User: The target is NrdH-redoxin from Mycobacterium avium complex.

Target sequence: MAPLIVKLYSLPGSQCPGCKATKREFSHPKKRHIPYEEIRLDTTPGAVDYVKSLGYVQSPVVVVDYGDGVTLSWSGHQPTKIDQLRATLSETLSD

Starting nanobody, numbered sequentially: EVQLVESGGGVVQPGGSLRLSCVASRISFSSAIMAWYRQTPGNQRDWLATIKPDGSTLYADSVKGRFTVSRDNAKNTVYLQMNSLRPEDTALYYCRDVQTNYWGQGTLVTVSS

The two are predicted to dock like this:
């Protein structure tokens, strides 16, 4: 079974308030932490092309990578989608 | 643009060994998350191994103990050492840059008696 990887494609917080809000929610002190890999769009070759290929033009872009080519993704700070992701990860990490 | 080129595939007998290579044309290769997959006709790609920038590795249960992933950042290369090969390991083997979702073209491994 491929490892599930949560990828956060971001810009510096001063240019991306949604990136800052999303990171805060992923690491919320009163909620289950969502482990993620941050990929900076401004410094990672090919990352901008990838998120554009998914149809996104605004940061942040969150890609839930199931490791087999299947993904779930969204753009912008979306608390409801983050909550759904947290619930899914809790089910897959139980015992 | 990221390009990945796999090599090292070939025909081996059961119990044999092969070492696959994947050369990446990428600045900042030392920061990349690299993974190996394989695919048989009509099936999804199967994940085999992942190597992170810090050198940590993860393996699929089907290959644990037989396959070893490693990297040489000076050569922009990730390796897959395959030992104790079985006929069911016959497949097209791919490397992947997980952060950018680029894939190589694949290298064929055939294990037959």
């Amino acid at each position: 079974m491929a490892p599930l990887i949560v990828k956060l494609y971001s810009l510096p917080g001063s240019q991306c308030p949604g990136c800052k809000a999303t990171k805060r929610e992923f690491s919320h002190p009163k909620k289950r932490h969502i482990p993620y890999e941050e990929i900076r769009l401004d410094t990672t070759p090919g990352a901008v092309d990838y998120v554009k290929s998914l149809g996104y033009v605004q940061s942040p872009v969150v890609v839930v990578d199931y490791g087999d080519g299947v993904t779930l993704s969204w753009s912008g700070h979306q608390p409801t989608k983050i909550d759904q992701l947290r619930a899914t990860l809790s089910e897959t990490l139980s015992d | 643009e990221v390009q990945l080129v796999e090599s090292g595939g070939g025909v081996v007998q059961p119990g044999g060994s092969l070492r696959l290579s994947c050369v990446a044309s990428r600045i900042s290769f030392s920061s990349a998350i690299m993974a190996w997959y394989r695919q048989t006709p009509g099936n999804q790609r199967d994940w085999l191994a992942t190597i992170k920038p810090d050198g940590s590795t993860l393996y699929a249960d089907s290959v644990k103990g037989r396959f070893t992933v490693s990297r040489d950042n000076a050569k922009n290369t990730v390796y897959l050492q395959m030992n104790s090969l079985r006929p069911e390991d016959t497949a097209l083997y791919y490397c992947r840059d997980v952060q950018t979702n680029y894939w190589g073209q694949g290298t064929l491994v055939t294990v037959s008696s």

Reply: None of these binders has been made or tested; their structures and binding effects are all predictions.

User: What does Q99W in the binder's CDR3 do?

Reply: It is predicted to diminish binding sharply. Q99 makes a backbone hydrogen bond to target Y9 and rests against target I39. With tryptophan, the binder has no reliable placement, perhaps because the bulky ring cannot fit beside these strand residues.

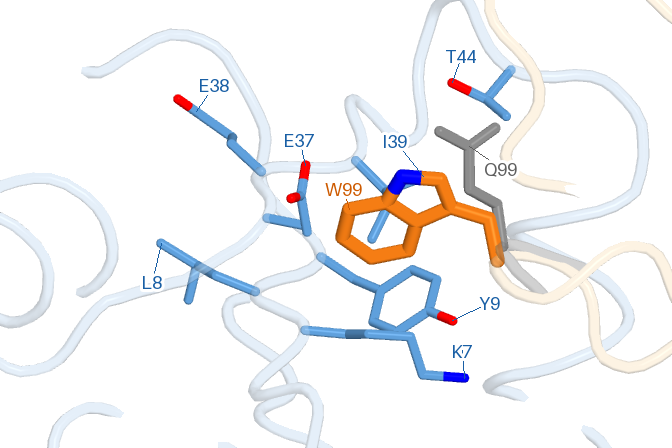
Q99W is overlaid on the parent pose near target Y9 and I39, with the old side chain gray, the new one orange and target residues blue. The close-ups each come from a single predicted structure, whose polar contacts are dashed; the description keeps to bonds found in a majority of the models.

User: How about T50L in CDR2?

Reply: This candidate ranks far lower than the parent sequence. Binder T50 only grazes target P3, and leucine leaves the docking uncertain. Extra bulk or the missing hydroxyl may disturb the binder's own surface.

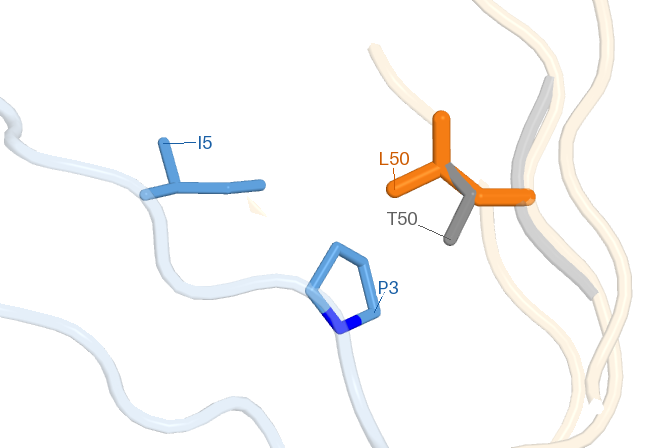
T50L is laid onto the parent pose beside target P3 and I5.

User: And V98Y in CDR3?

Reply: The modelled interaction gets much weaker. V98 forms a backbone hydrogen bond with target K7, while the tyrosine version finds no dependable fit. A large ring might crowd that close approach.

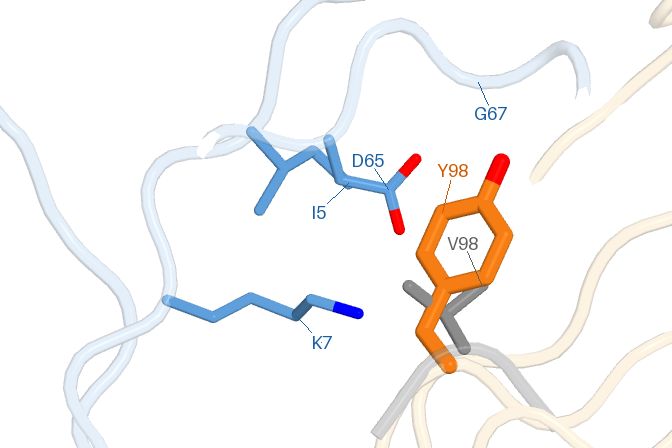
V98Y is superimposed on the parent pose near target I5, K7 and D65.

User: What if the swap is V98P?

Reply: That is a large predicted loss, with no trustworthy bound structure. Proline lacks an amide hydrogen and constrains the chain, either of which could upset backbone bonding to target K7.

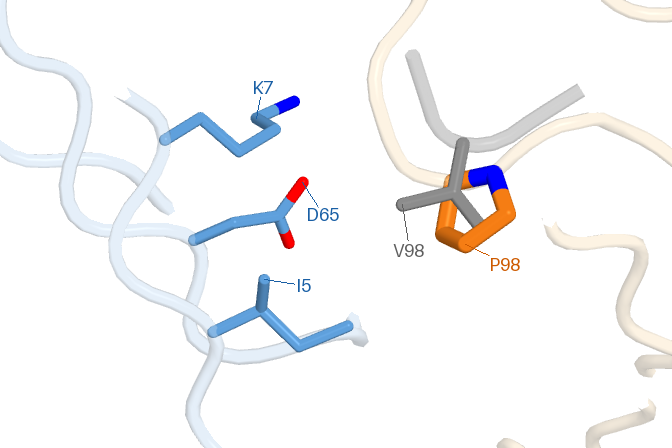
An overlay on the parent pose shows V98P with target I5, K7 and D65.

User: How does N101H in CDR3 fare?

Reply: It is computed to be strongly unfavorable. N101 lies against Y50 on a target helix, and with histidine the complex becomes uncertain. The ring may suit that spot less well than a compact amide.

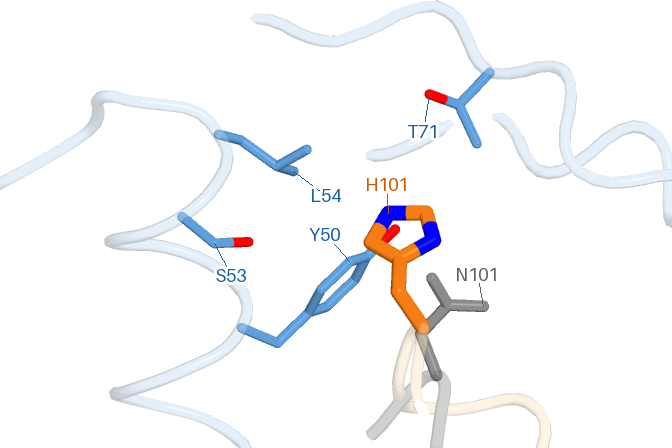
N101H is placed on the parent pose near target Y50, S53 and L54.

User: What about S28I in CDR1?

Reply: It ranks much lower. S28 has no persistent contact with the target, yet the isoleucine candidate cannot be docked with confidence. The contacts do not explain this.

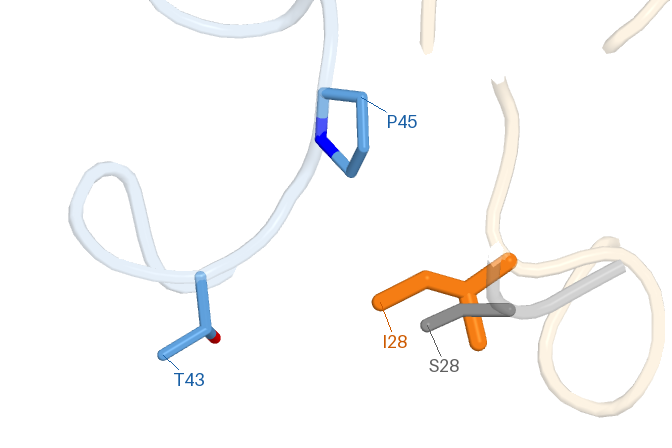
S28I is overlaid on the parent pose beside target T43 and P45.

User: And R26F in the same loop?

Reply: Predicted binding drops steeply. R26 just brushes target T44, and phenylalanine yields no clear binding mode. Trading a charge for a hydrophobic ring could alter the loop, but so faint a contact says little.

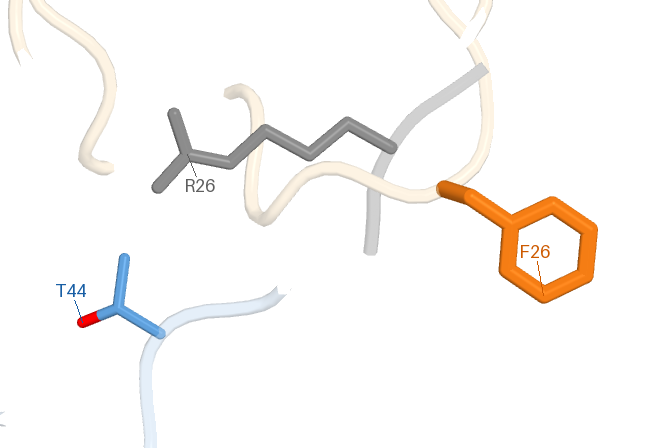
R26F appears on the parent pose with target T44.

User: What happens with T100G in CDR3?

Reply: The modelled interaction weakens greatly. T100 sits against target G46, whereas the glycine candidate has no settled position. Removing the side chain probably sacrifices that packing and loosens CDR3.

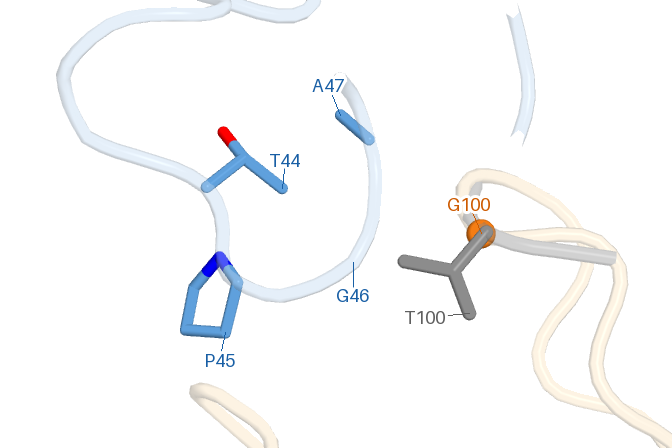
T100G is superimposed on the parent pose near target G46 and A47.

User: How does V98S compare?

Reply: It falls far below the parent sequence in the ranking, with no credible docking. Serine could in principle keep the backbone bond to target K7. Taken with tyrosine and proline, this suggests that valine's compact, branched side chain helps hold the backbone in shape.

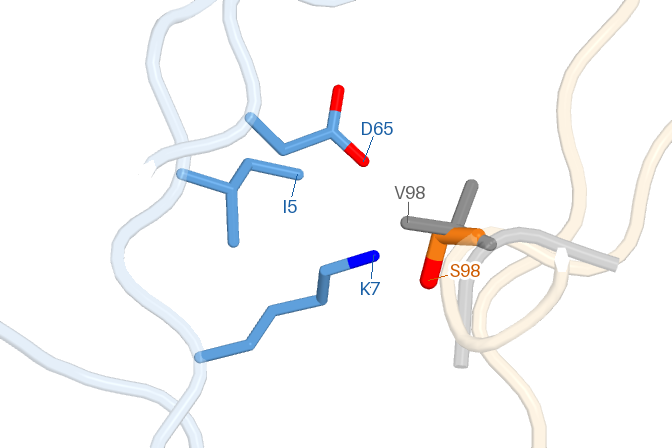
V98S is laid onto the parent pose near target I5, K7 and D65.

User: What does R96I in CDR3 do?

Reply: It brings a large predicted loss. R96 forms a salt bridge with target D65, although it also lies near the positive target K7. Isoleucine removes both attraction and repulsion and leaves the pose unresolved, so the bridge seems to matter more.

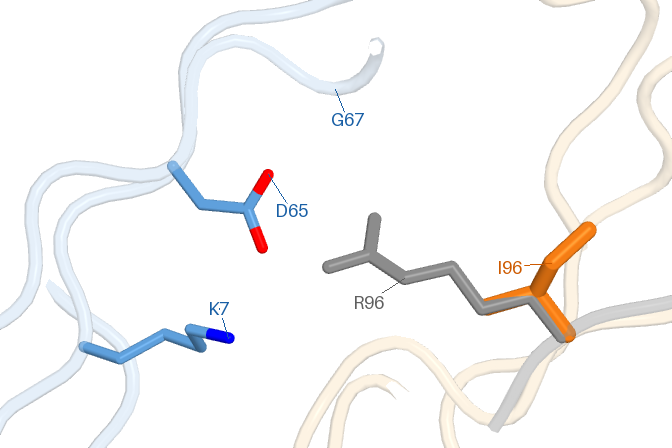
An overlay on the parent pose shows R96I with target K7, D65 and G67.

User: And N101M?

Reply: This swap is computed to be highly unfavorable. Methionine often packs well against aromatic rings, but no reliable arrangement replaces the contact between N101 and target Y50. As with histidine, a larger side chain may fit poorly.

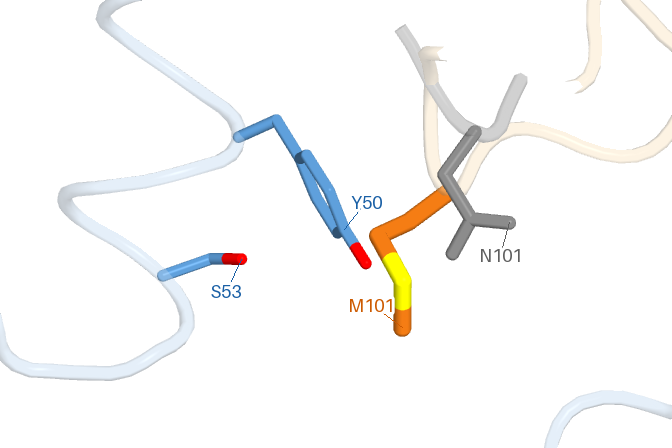
N101M is placed on the parent pose beside target Y50 and S53.

User: What about T100V?

Reply: It ranks about level, so the parent sequence stays. Valine keeps the contact with target G46 and adds target A47, while binder I27 now meets target P45. Exchanging a hydroxyl for a methyl thus adds contacts without a clear predicted benefit.

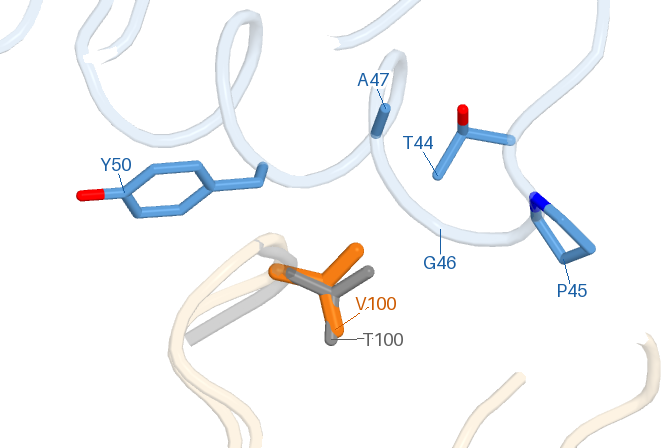
T100V is shown with target P45, G46 and A47.

User: How does Y102N in CDR3 turn out?

Reply: It is predicted to diminish binding severely. Y102 only skims target G46 and D49, but asparagine leaves the binder's placement in doubt. The ring might support CDR3 itself, which these light contacts cannot establish.

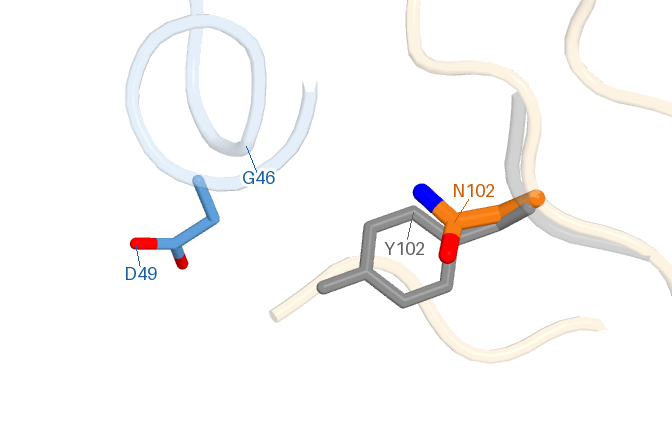
Y102N is overlaid on the parent pose near target G46 and D49.

User: What comes of R96N?

Reply: The modelled interaction gets far weaker, and no convincing complex emerges. Asparagine is polar but short and neutral, so it cannot form the salt bridge to target D65. Together with R96I, this points to a need for arginine's reach and charge.

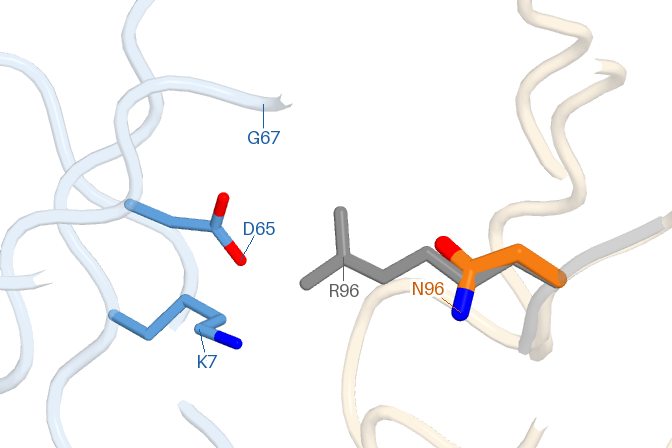
R96N appears on the parent pose with target K7, D65 and G67.

User: And I33T in CDR1?

Reply: This candidate ranks far lower. I33 leans on E37 in a target strand, and threonine gives no dependable pose. A smaller, more polar side chain may cover the glutamate's hydrocarbon stem less well.

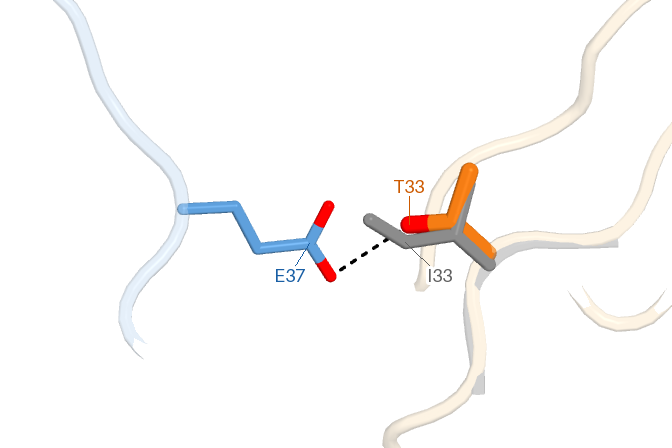
I33T is shown beside target E37.

User: What does T100I do?

Reply: It is predicted to boost binding, and this candidate becomes the parent sequence. Where threonine meets target G46, isoleucine also reaches target A47. Those small residues leave room for a nonpolar side chain to lie close. Valine touches both without a gain, so isoleucine's extra carbon may fill the space better.

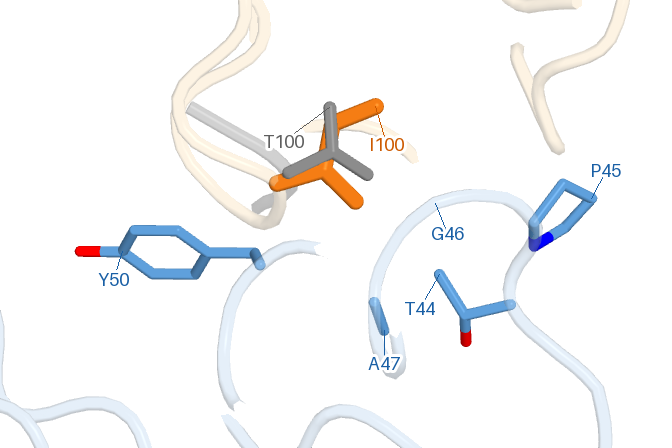
T100I is shown with target G46, A47 and Y50.

User: How does Q99N fare on that background?

Reply: It is a predicted gain and joins T100I in the parent sequence. Asparagine preserves the backbone bond to target Y9 and the packing against target I39, while binder I33 picks up target I5. An amide shorter by one carbon may let the surfaces settle closer, consistent with the predicted loss for bulky tryptophan.

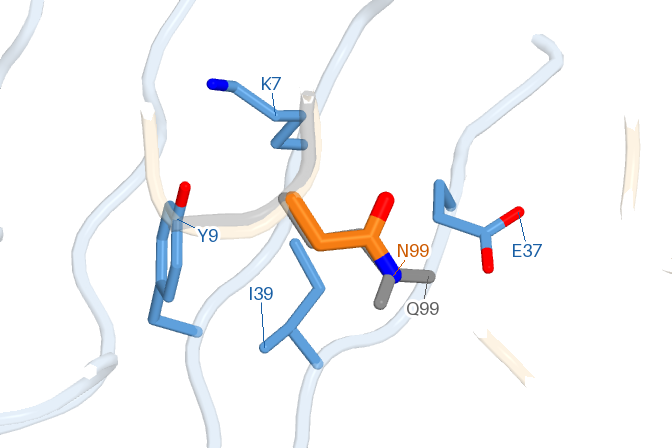
Q99N is shown among target K7, Y9, E37 and I39.

User: What about S28E?

Reply: Predicted binding is essentially unchanged, and the swap is not kept. In this parent sequence S28 lightly brushes target T43, T44 and P45, as does glutamate. Given the S28I result, the position may prefer polar residues, though the two swaps have different backgrounds.

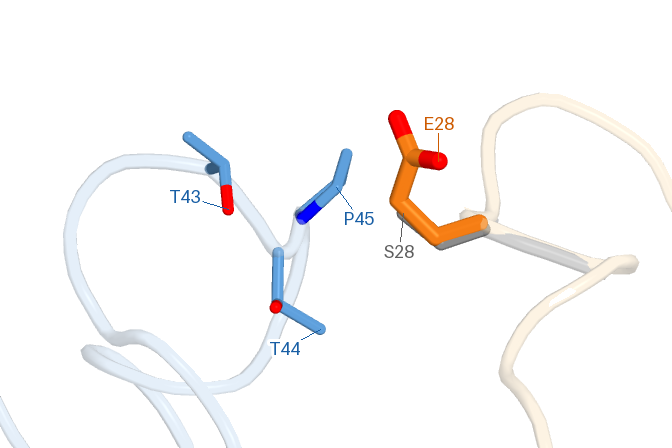
S28E is shown beside target T43, T44 and P45.

User: Which design is best overall, and what does this target want?

Reply: The best is Q99N/T100I, which ranks far higher than the start and has a confidently predicted interface.

Final sequence: EVQLVESGGGVVQPGGSLRLSCVASRISFSSAIMAWYRQTPGNQRDWLATIKPDGSTLYADSVKGRFTVSRDNAKNTVYLQMNSLRPEDTALYYCRDVNINYWGQGTLVTVSS

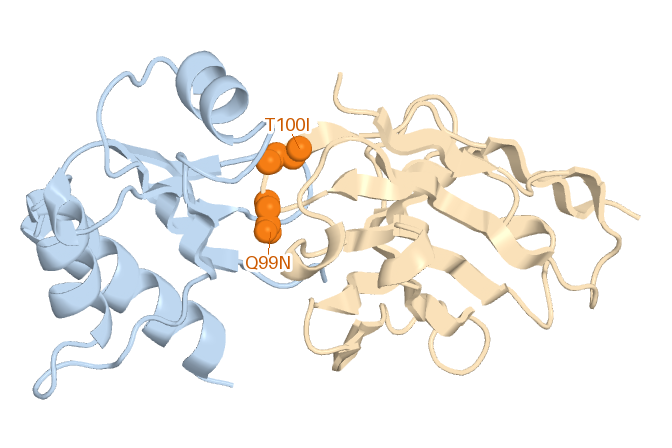
The whole complex has the target in pale blue and the binder in pale orange, with the Q99N/T100I side chains as orange spheres.

The predictions favor an interface built around CDR3. They call for a long, positive R96 facing target D65, a compact V98 and a short amide at N99 making backbone bonds to target K7 and Y9, a nonpolar I100 over target G46 and A47, and a small N101 against target Y50.

In CDR1, hydrophobic I33 covers target I5 and E37. Binder Y37 hydrogen bonds to the backbone of target G67, binder W47 lies on target M1, A2 and P3, and binder L58 also meets P3, although no swap probes these binder positions.

The predictions disfavor larger side chains at binder positions 98, 99 and 101, proline or serine at 98, glycine at 100, threonine at 33 and loss of the charge at 96. They also favor keeping binder R26, T50 and Y102 and a polar residue at 28, even though these hardly meet the target.